# Side-chain swaps in an antibody Fv against a MoaD/ThiS family protein

Target, a MoaD/ThiS family protein from an Aerophobetes bacterium: MPEVLVKFYAGLKEKIGKSEVAVKANNPKEAIDALKYKLGDNFSRWVLGKDGLIKDHYVFLVNEQIVNKENLNTKKLKEGDILHIFPPIAGG

Starting Fv: VH: QVQLQQPGAEVVKPGASVRLSCKASGYSFLVNTFNWVKQRPGQGLEWIGNIIVILNIINHNEKFKSKATLTADTSSSTAYMQLSSLTSDDSAVYYCARNIFGETKFDYWGQGTTLTVSS VL: DVQMTQSPASLSVSVGETVTITCRASENINKNVAWYQQKQGKSPQLLVYAADKLEAGVPSRFSGSGSGTQYSLKINSLQSEDFGSYYCQHDDGKPTTFGSGTKLEIK

Predicted complex (target, then binder):
Amino acid sequence: MPEVLVKFYAGLKEKIGKSEVAVKANNPKEAIDALKYKLGDNFSRWVLGKDGLIKDHYVFLVNEQIVNKENLNTKKLKEGDILHIFPPIAGG
Amino acid sequence: QVQLQQPGAEVVKPGASVRLSCKASGYSFLVNTFNWVKQRPGQGLEWIGNIIVILNIINHNEKFKSKATLTADTSSSTAYMQLSSLTSDDSAVYYCARNIFGETKFDYWGQGTTLTVSS
Amino acid sequence: DVQMTQSPASLSVSVGETVTITCRASENINKNVAWYQQKQGKSPQLLVYAADKLEAGVPSRFSGSGSGTQYSLKINSLQSEDFGSYYCQHDDGKPTTFGSGTKLEIK
């Protein structure tokens, strides 16, 4: 499984207590599952909805590409990819 | 490491337009918000506006709304500011500076372009 | 628009002295303050963000403080490389606004 770097932005960094975490995953859904395991409730309660997917209005990127909820299982990751997680941005 | 490259100088005639560039390198272009800042000789810093690349949202200081047009080109990793109807009051150094989308600090700055509006 | 009233406009000091530069916002800005240093002929560089957080690589002799409408940048034991201009910024405003600057000169 490729190793990828997950970056957290804005107030999410403070809620998680880290700005970045490395995980091994073949796709973004596996990366999210690895983050749940590694970070526990600090990650899950801020980022995930009841369906186990990213909450509405979060923005998820793989490198330069926005990835929506329905593509989390199908987007393939490569060694050294960077996953960016942005919380909802209030007021711009 | 992020770098913002700006041309060092531009000389233009009154009444013309100019497009200033800010080429970003070192990481993802989409995560950046590009800010433009004016500094007249011997004076302070004045925010012109920004472009939030991932959302394609442009915000202006109202003072510059009719003067400055902000764009970004992901394929060239370059942010642009076009200044129109140039007068001597537009002679200044123009900086681009970035903040990460969702954050507010300007952690990286270009070296600035010195614009001279001269007959 | 939030105005940032910065003082003093200039300050003549010697190496080794402690300097405090202040910014007053026209309304509560909830610690949304950044501080920049600009040396002659150079672009600004970030020193402090969120009122009191030191940017990575900035010497620990720099510190920020404040809340509400009152904010300060402090330089302990001034070094020769610290001379230049300093600006506060309300960095979460619409528009974002800078203070008028403080020129720090050698006595």
């Amino acid at each position: 499984m490729p190793e990828v770097l997950v970056k957290f932005y804005a107030g999410l960094k403070e809620k998680i207590g880290k700005s970045e975490v490395a995980v091994k995953a073949n796709n973004p859904k596996e990366a999210i599952d690895a983050l749940k395991y590694k970070l526990g409730d600090n990650f899950s309660r801020w980022v995930l909805g009841k369906d186990g997917l990213i909450k509405d209005h979060y923005v998820f990127l793989v490198n330069e590409q926005i990835v929506n909820k329905e593509n989390l299982n199908t987007k393939k990751l490569k060694e050294g990819d960077i996953l960016h997680i942005f919380p909802p941005i209030a007021g711009g | 490491q992020v770098q913002l490259q700006q041309p060092g100088a531009e000389v233009v005639k009154p009444g013309a337009s100019v497009r200033l560039s800010c080429k970003a390198s070192g990481y993802s272009f989409l995560v950046n918000t590009f800010n433009w800042v004016k500094q007249r000789p011997g004076q302070g810093l004045e925010w012109i506006g920004n472009i939030i690349v991932i959302l394609n949202i442009i915000n202006h200081n109202e003072k510059f709304k009719s003067k400055a047009t902000l764009t970004a080109d992901t394929s060239s990793s370059t942010a642009y500011m076009q200044l129109s109807s140039l007068t001597s009051d537009d002679s200044a150094v123009y900086y681009c500076a970035r903040n990460i989308f969702g954050e507010t600090k300007f952690d990286y700055w270009g070296q600035g372009t010195t614009l001279t509006v001269s007959s | 628009d939030v105005q940032m009233t910065q003082s003093p406009a200039s300050l003549s000091v010697s190496v080794g002295e402690t300097v405090t530069i202040t910014c007053r916002a026209s309304e509560n800005i909830n610690k949304n303050v950044a501080w920049y240093q600009q040396k002659q002929g150079k672009s600004p560089q970030l020193l402090v963000y969120a009122a009191d957080k030191l940017e990575a690589g900035v010497p620990s002799r720099f510190s920020g403080s404040g809340s509400g409408t009152q904010y300060s940048l402090k330089i302990n034991s001034l070094q020769s490389e610290d001379f230049g201009s300093y600006y506060c910024q309300h960095d979460d405003g619409k528009p974002t606004t800078f203070g008028s600057g403080t020129k720090l000169e050698i006595k």

The target site comprised strand residues Lys7, Tyr9, Val59, Leu61, His84 and Phe86, loop residues Ala10, Asn63, Glu64, Ile66, Pro87, Pro88 and Ile89, and helical Lys13.

All structures and binding outcomes here were computed, not measured. Binder residues are marked heavy or light and numbered sequentially along each chain. The starting Fv, the first running best, had no reliable pose on the target.

## CDR-H3 and the surrounding loops

In round 1, heavy G102L gave a predicted association favored over the starting design's. The Fv now had a defined pose, with this CDR-H3 leucine against target Phe86, Pro87 and Ile89. Glycine had no side chain to offer that greasy patch, so added nonpolar burial probably helped. The swap was kept.

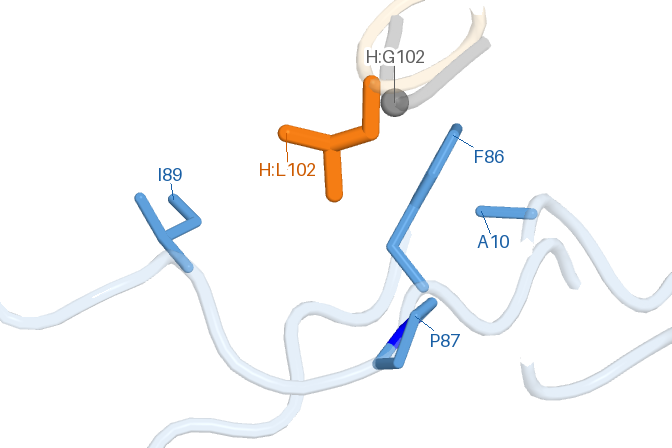
Heavy G102L, with the old residue gray, the new orange, and target Ala10, Phe86, Pro87 and Ile89 blue. Each close-up shows one of several predicted models, with close polar atoms joined by dashes; the text follows the consensus of the predictions, so the two can differ.

Round 2's variant, heavy I100M + L102M, was expected to bind more weakly than the running best. Heavy Ile100 had rested on target Tyr9 and heavy Leu102 on the Phe86 patch, but now the pose became uncertain. Flexible methionines may have cost more to order, though neither was tested alone.

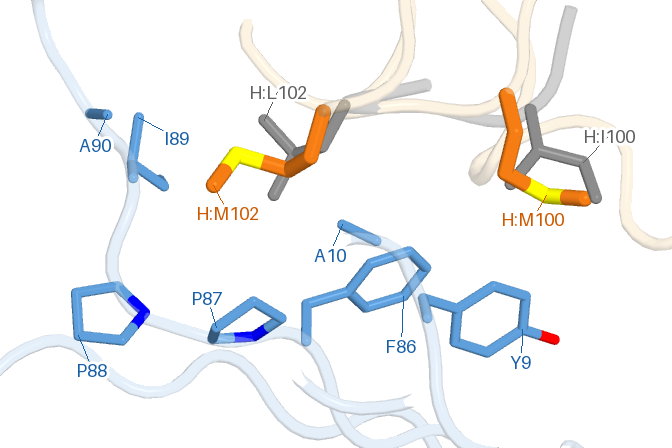
Heavy I100M + L102M with target Tyr9, Phe86, Pro87 and Ile89.

Following heavy V31A + light K94Y in round 3, the target was modelled as bound less well than by the running best. Heavy Val31 in CDR-H1 had touched target His84 and Phe86, while light Lys94 in CDR-L3 had no lasting partner. Without a dependable new pose, the cause stayed open.

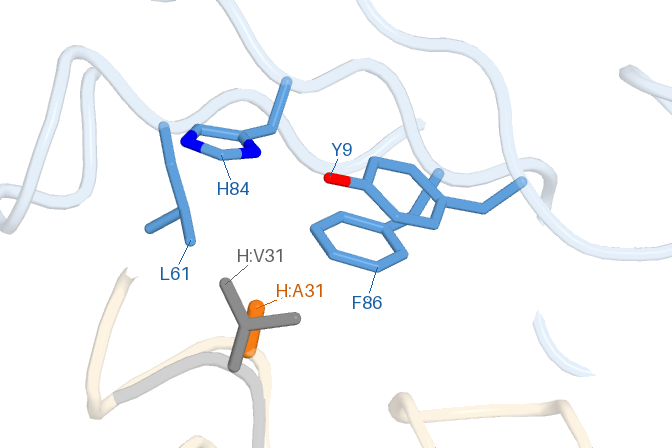
Heavy V31A with target Tyr9, Leu61, His84 and Phe86.

In round 4, heavy L30Y + I100S was a far weaker predicted binder than the running best. Heavy Leu30 had lain against target Leu61 and Glu64, its backbone hydrogen-bonded to the latter. The variant could not be placed reliably. Tyrosine may have been too bulky, or serine too small and polar to cover target Tyr9.

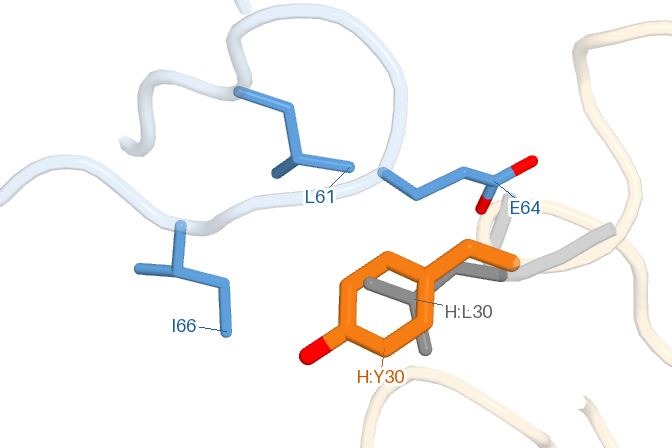
Heavy L30Y laid onto the earlier design's pose, with target Leu61, Glu64 and Ile66.

For round 5's heavy V31A + I100E + F101Y, computed association was strongly favored over the running best. Heavy Ala31 touched target Tyr9 and Phe86, where valine had touched His84 and Phe86. Heavy Glu100 retained the Tyr9 contact and added a salt bridge to target Lys13. Heavy Phe101 had met target Phe86 and Ile89, whereas tyrosine nestled among Tyr9, Ala10, Phe86 and Pro87 and hydrogen-bonded to the Pro87 backbone.

Elsewhere, heavy Ser28 switched its hydrogen bond from target His84 to Glu64, heavy Ile54 reached target Val59, heavy Leu102 reached target Ala10, and heavy Tyr27 let go of target Tyr9. This round could not apportion the credit, and all three swaps were carried forward.

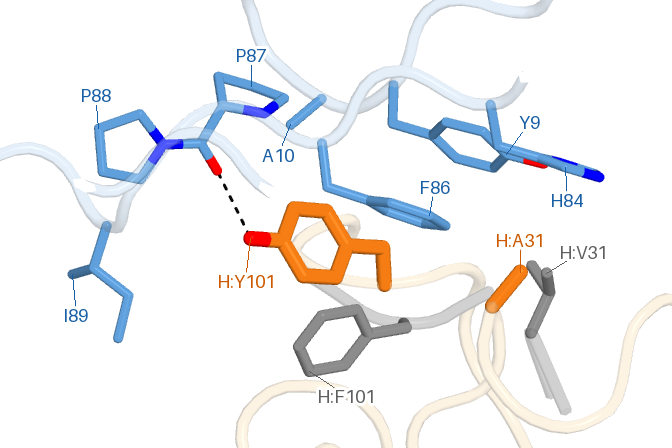
Heavy V31A + F101Y with target Tyr9, Ala10, His84, Phe86 and Pro87.

## CDR-L3

Round 6's light K94Y variant was predicted to show weaker binding than the running best. Neither lysine nor tyrosine held a steady contact with the target, so the contacts did not explain the loss.

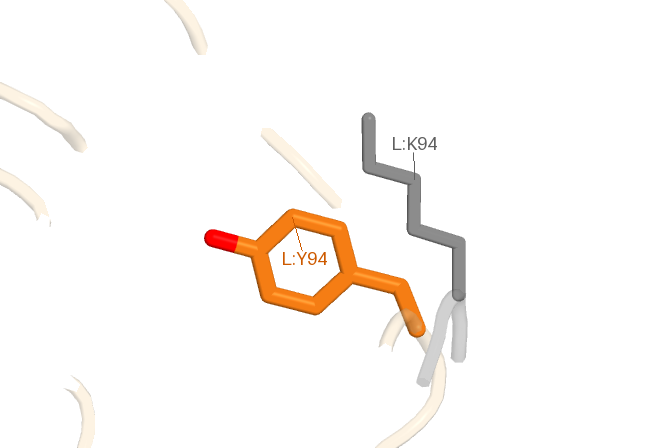
Light K94Y, with no target residue near enough to draw.

## The heavy-chain loops across the site

After heavy S28I + L55N + L102K in round 7, the target was expected to be bound far worse than by the running best. No trustworthy pose remained. Isoleucine removed the hydroxyl available to target Glu64. Heavy Leu55 in CDR-H2 and heavy Leu102 had both covered target Ile89, a nonpolar surface that presumably suited asparagine and lysine poorly.

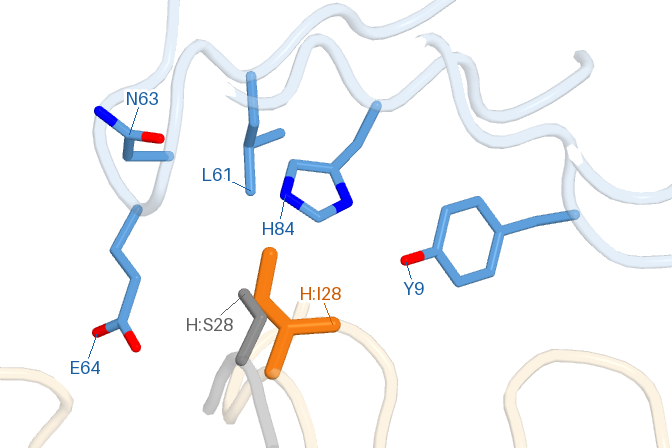
Heavy S28I with target Asn63, Glu64 and His84.

Round 8's heavy L30V made a much weaker modelled binder than the running best. Valine touched target Leu61 as leucine had, and heavy Ile54 gained a contact there too. The contacts did not account for the drop, although shorter valine may have filled the space less snugly.

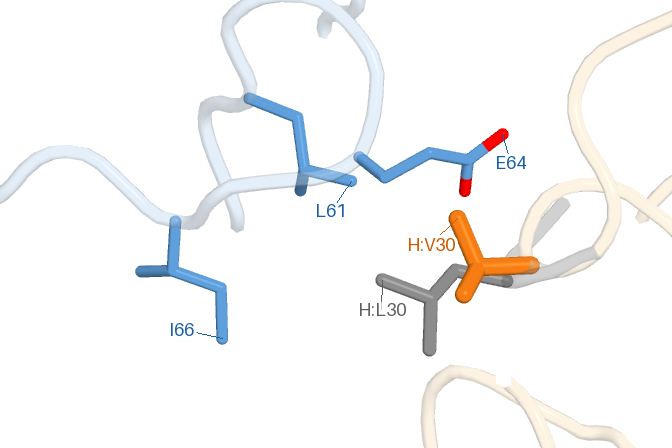
Heavy L30V with target Leu61, Glu64 and Ile66.

With heavy Y101L in round 9, predicted association was heavily disfavored relative to the running best. The Fv lost its defined placement. Leucine offered neither a flat ring to set among target Tyr9, Ala10 and Phe86 nor a hydroxyl for the Pro87 backbone, suggesting that hydrophobicity alone was insufficient.

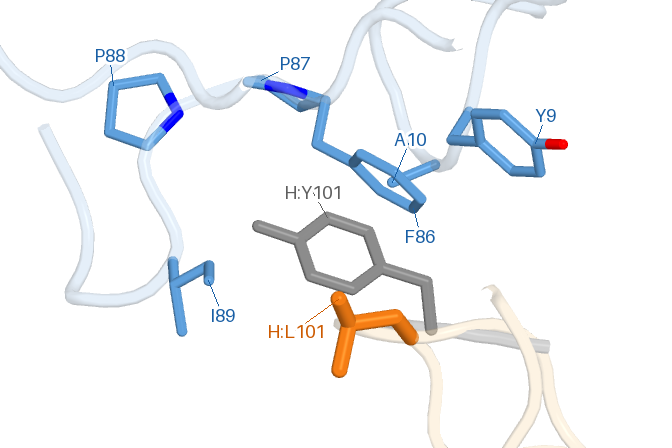
Heavy Y101L with target Tyr9, Ala10, Phe86 and Pro87.

The heavy S28T + E103D variant of round 10 was computed to bind far more strongly than the running best. Heavy Thr28 leaned on target His84, replacing serine's hydrogen bond to Glu64. In CDR-H3, heavy Glu103 had paired with target Lys13 but sat near negatively charged target Glu14, while the shorter aspartate kept the salt bridge without that close approach. Reduced repulsion, threonine's extra methyl, or both could have helped. Both swaps were kept.

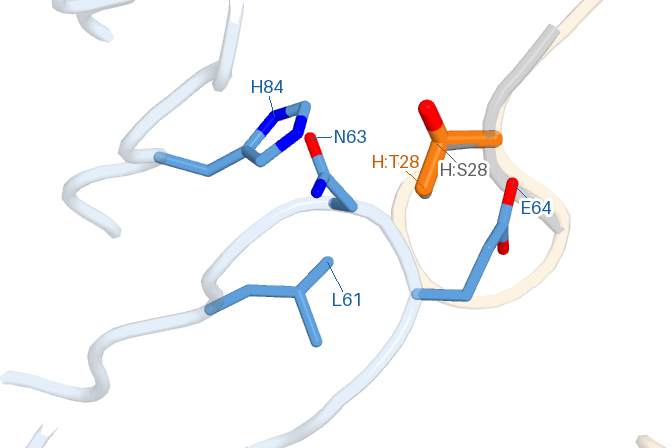
Heavy S28T with target Leu61, Asn63, Glu64 and His84.

Following heavy D103P in round 11, the target was predicted to be held far less well than by the running best. The salt bridge to target Lys13 vanished, and proline found no lasting contact. Losing the charge was a likely cause, though proline may also have distorted the loop.

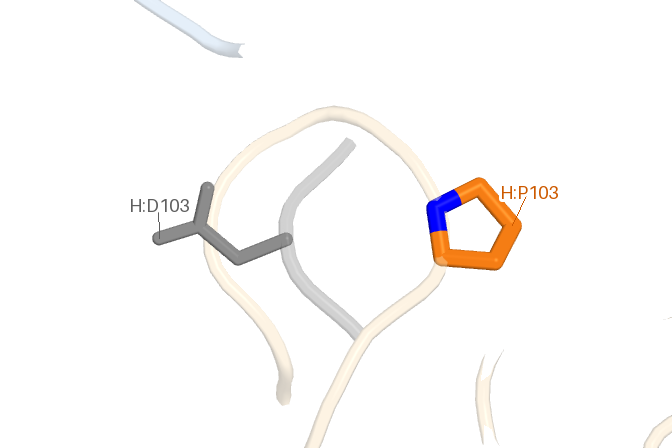
Heavy D103P, with the old binder laid onto the new pose and no target residue near enough to draw.

In round 12, heavy L30I + D103I was a far poorer predicted binder than the running best. Heavy Leu30 had spanned target Leu61 and Ile66, and heavy Asp103 had paired with target Lys13. The new pose was unresolved. Branching nearer the backbone and losing the acid echoed rounds 8 and 11, so either could have hurt.

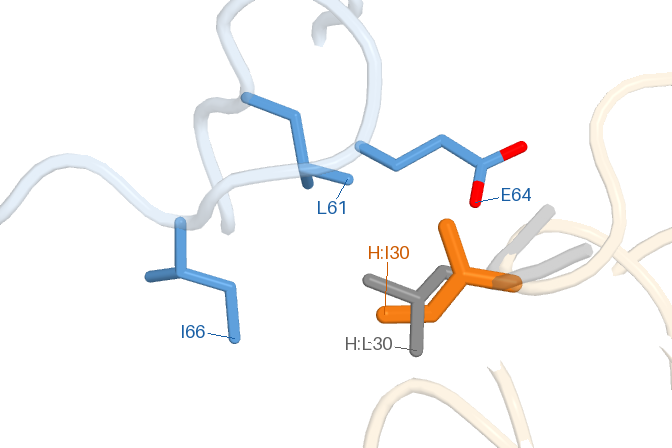
Heavy L30I with target Leu61, Glu64 and Ile66.

For heavy T28A + I52L + I57L in round 13, modelled association was strongly disfavored against the running best. Heavy Ala28 only grazed target Asn63, Glu64 and His84, where threonine had packed against His84. In CDR-H2, heavy position 52 lost its faint touch on target Ile89, while 57 kept its own. Heavy Tyr27 gained a contact with target Lys7, which apparently did not offset the looser packing.

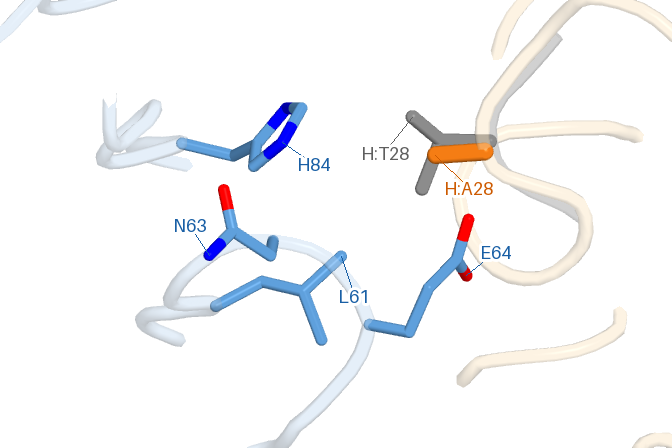
Heavy T28A with target Asn63, Glu64 and His84.

## CDR-H3 near target Tyr9, Pro87 and Ile89

Round 14's heavy Y101H variant was expected to show much weaker binding than the running best. Of tyrosine's target partners, histidine retained only Phe86, and the Pro87 hydrogen bond was gone. Heavy Ile54 also left target Val59. New hydrogen bonds joined heavy Thr28 to target His84 and the heavy Phe29 and Leu30 backbones to target Glu64, but seemingly could not compensate for the smaller, more polar ring.

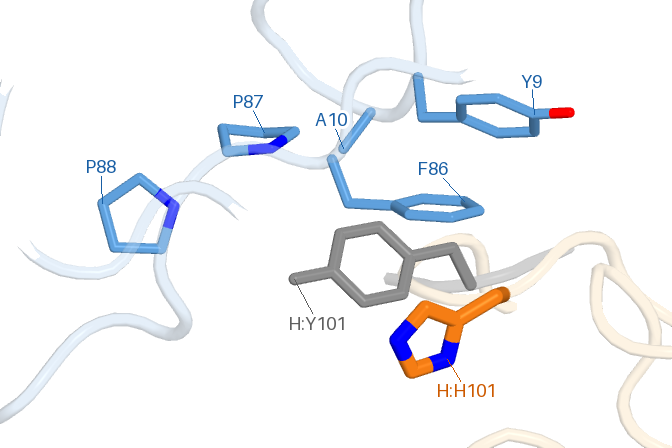
Heavy Y101H with target Tyr9, Ala10, Phe86 and Pro87.

After round 15's heavy L55I + L102Y, the target was modelled as bound far worse than by the running best. Both positions still touched target Ile89, but heavy Tyr102 lost leucine's contact with target Ala10. Heavy Tyr27 reached target Lys7, and heavy Thr28 added contact with target Glu64 and a hydrogen bond to His84. The ring may have fitted poorly, though the CDR-H2 swap could have contributed.

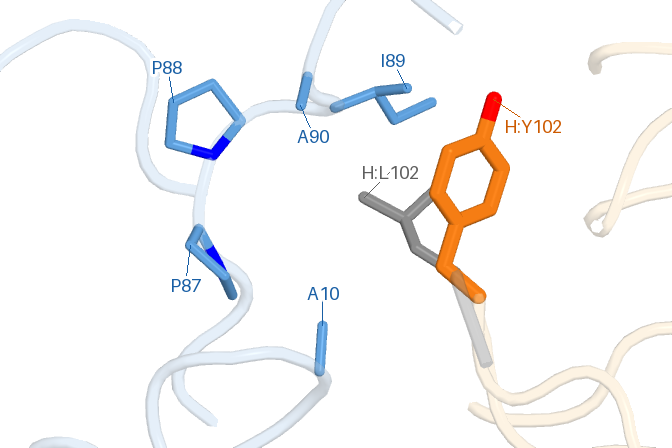
Heavy L102Y with target Ala10, Pro87 and Ile89.

In round 16, heavy L102F + D103E gave a much weaker computed binder than the running best. Phenylalanine likewise kept target Ile89 and lost Ala10, and heavy Thr28 made the same gains as in round 15. Glutamate still bridged to target Lys13. A ring again looked awkward at heavy 102, but the longer acid could not be ruled out.

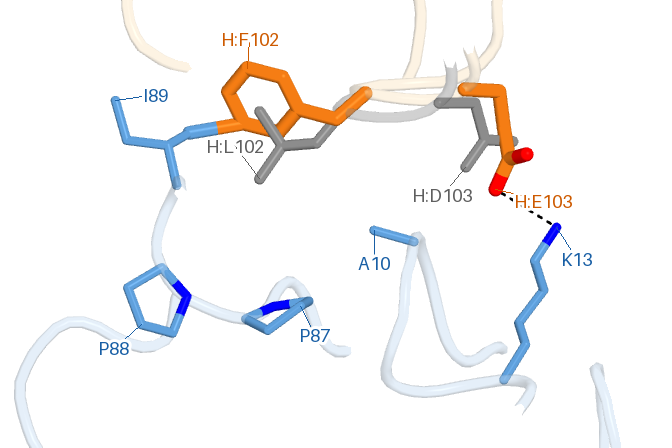
Heavy L102F + D103E with target Ala10, Lys13 and Ile89.

For round 17's heavy Y101F, predicted association was sharply disfavored relative to the running best. Phenylalanine still met target Tyr9, Ala10 and Phe86, but lost both the packing and the backbone hydrogen bond at Pro87. Since only the hydroxyl was removed, this was the cleanest evidence that it anchored the ring.

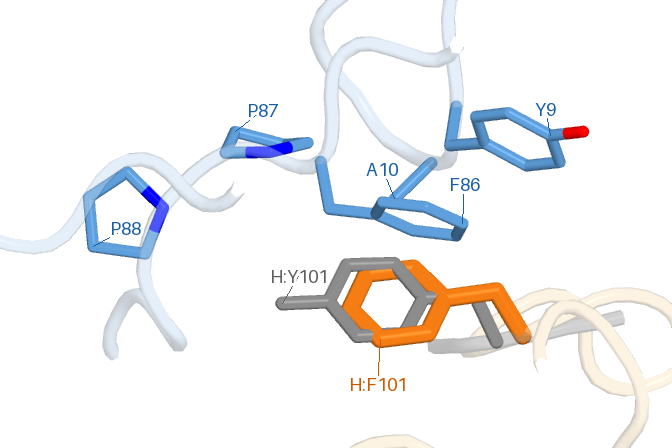
Heavy Y101F with target Tyr9, Ala10, Phe86 and Pro87.

Round 18's heavy E100L variant was expected to bind on par with the running best. Leucine preserved the contact with target Tyr9 and gave up the Lys13 salt bridge. That bridge may have added little net benefit, or leucine's nonpolar surface may have made up for it. The swap was not adopted.

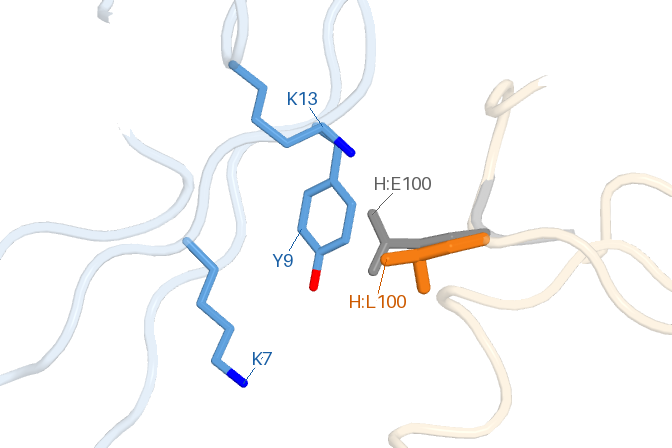
Heavy E100L with target Lys7, Tyr9 and Lys13.

## The whole interface

The overall best came from round 10 and carried heavy S28T + V31A + I100E + F101Y + G102L + E103D. It had a confidently modelled interface and far better predicted binding than the start.

Its sequence: VH: QVQLQQPGAEVVKPGASVRLSCKASGYTFLANTFNWVKQRPGQGLEWIGNIIVILNIINHNEKFKSKATLTADTSSSTAYMQLSSLTSDDSAVYYCARNEYLDTKFDYWGQGTTLTVSS VL: DVQMTQSPASLSVSVGETVTITCRASENINKNVAWYQQKQGKSPQLLVYAADKLEAGVPSRFSGSGSGTQYSLKINSLQSEDFGSYYCQHDDGKPTTFGSGTKLEIK

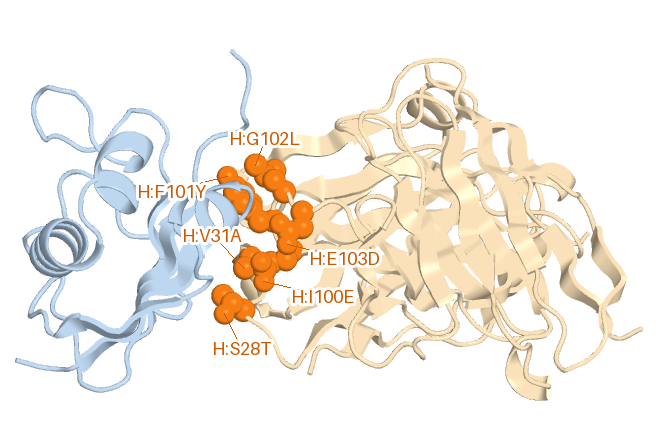
The whole final complex, with the target pale blue, the binder pale orange, and side chains that differ from the start as orange spheres.

The predictions favored a largely nonpolar heavy-chain surface with well-placed polar anchors. In CDR-H3, that meant tyrosine at 101 to reach the target's Pro87 backbone, leucine at 102 against target Ala10 and Ile89, and aspartate at 103 for target Lys13. Heavy 100 accepted either glutamate or leucine over target Tyr9.

In CDR-H1, they favored leucine at 30 against target Leu61 and Ile66. Heavy Thr28 on target His84 and heavy Ala31 on target Tyr9 and Phe86 were supported only in combination with other swaps. In CDR-H2, heavy Ile54 covered target Val59, Ile66 and Phe86, while heavy Leu55 covered target Ile89.

The clearest things to avoid were leucine, histidine or phenylalanine at heavy 101, glycine at 102, proline at 103, valine at 30, and tyrosine at light 94. Aromatic residues, methionine and lysine at heavy 102 also appeared in weaker predicted binders, though always alongside other changes.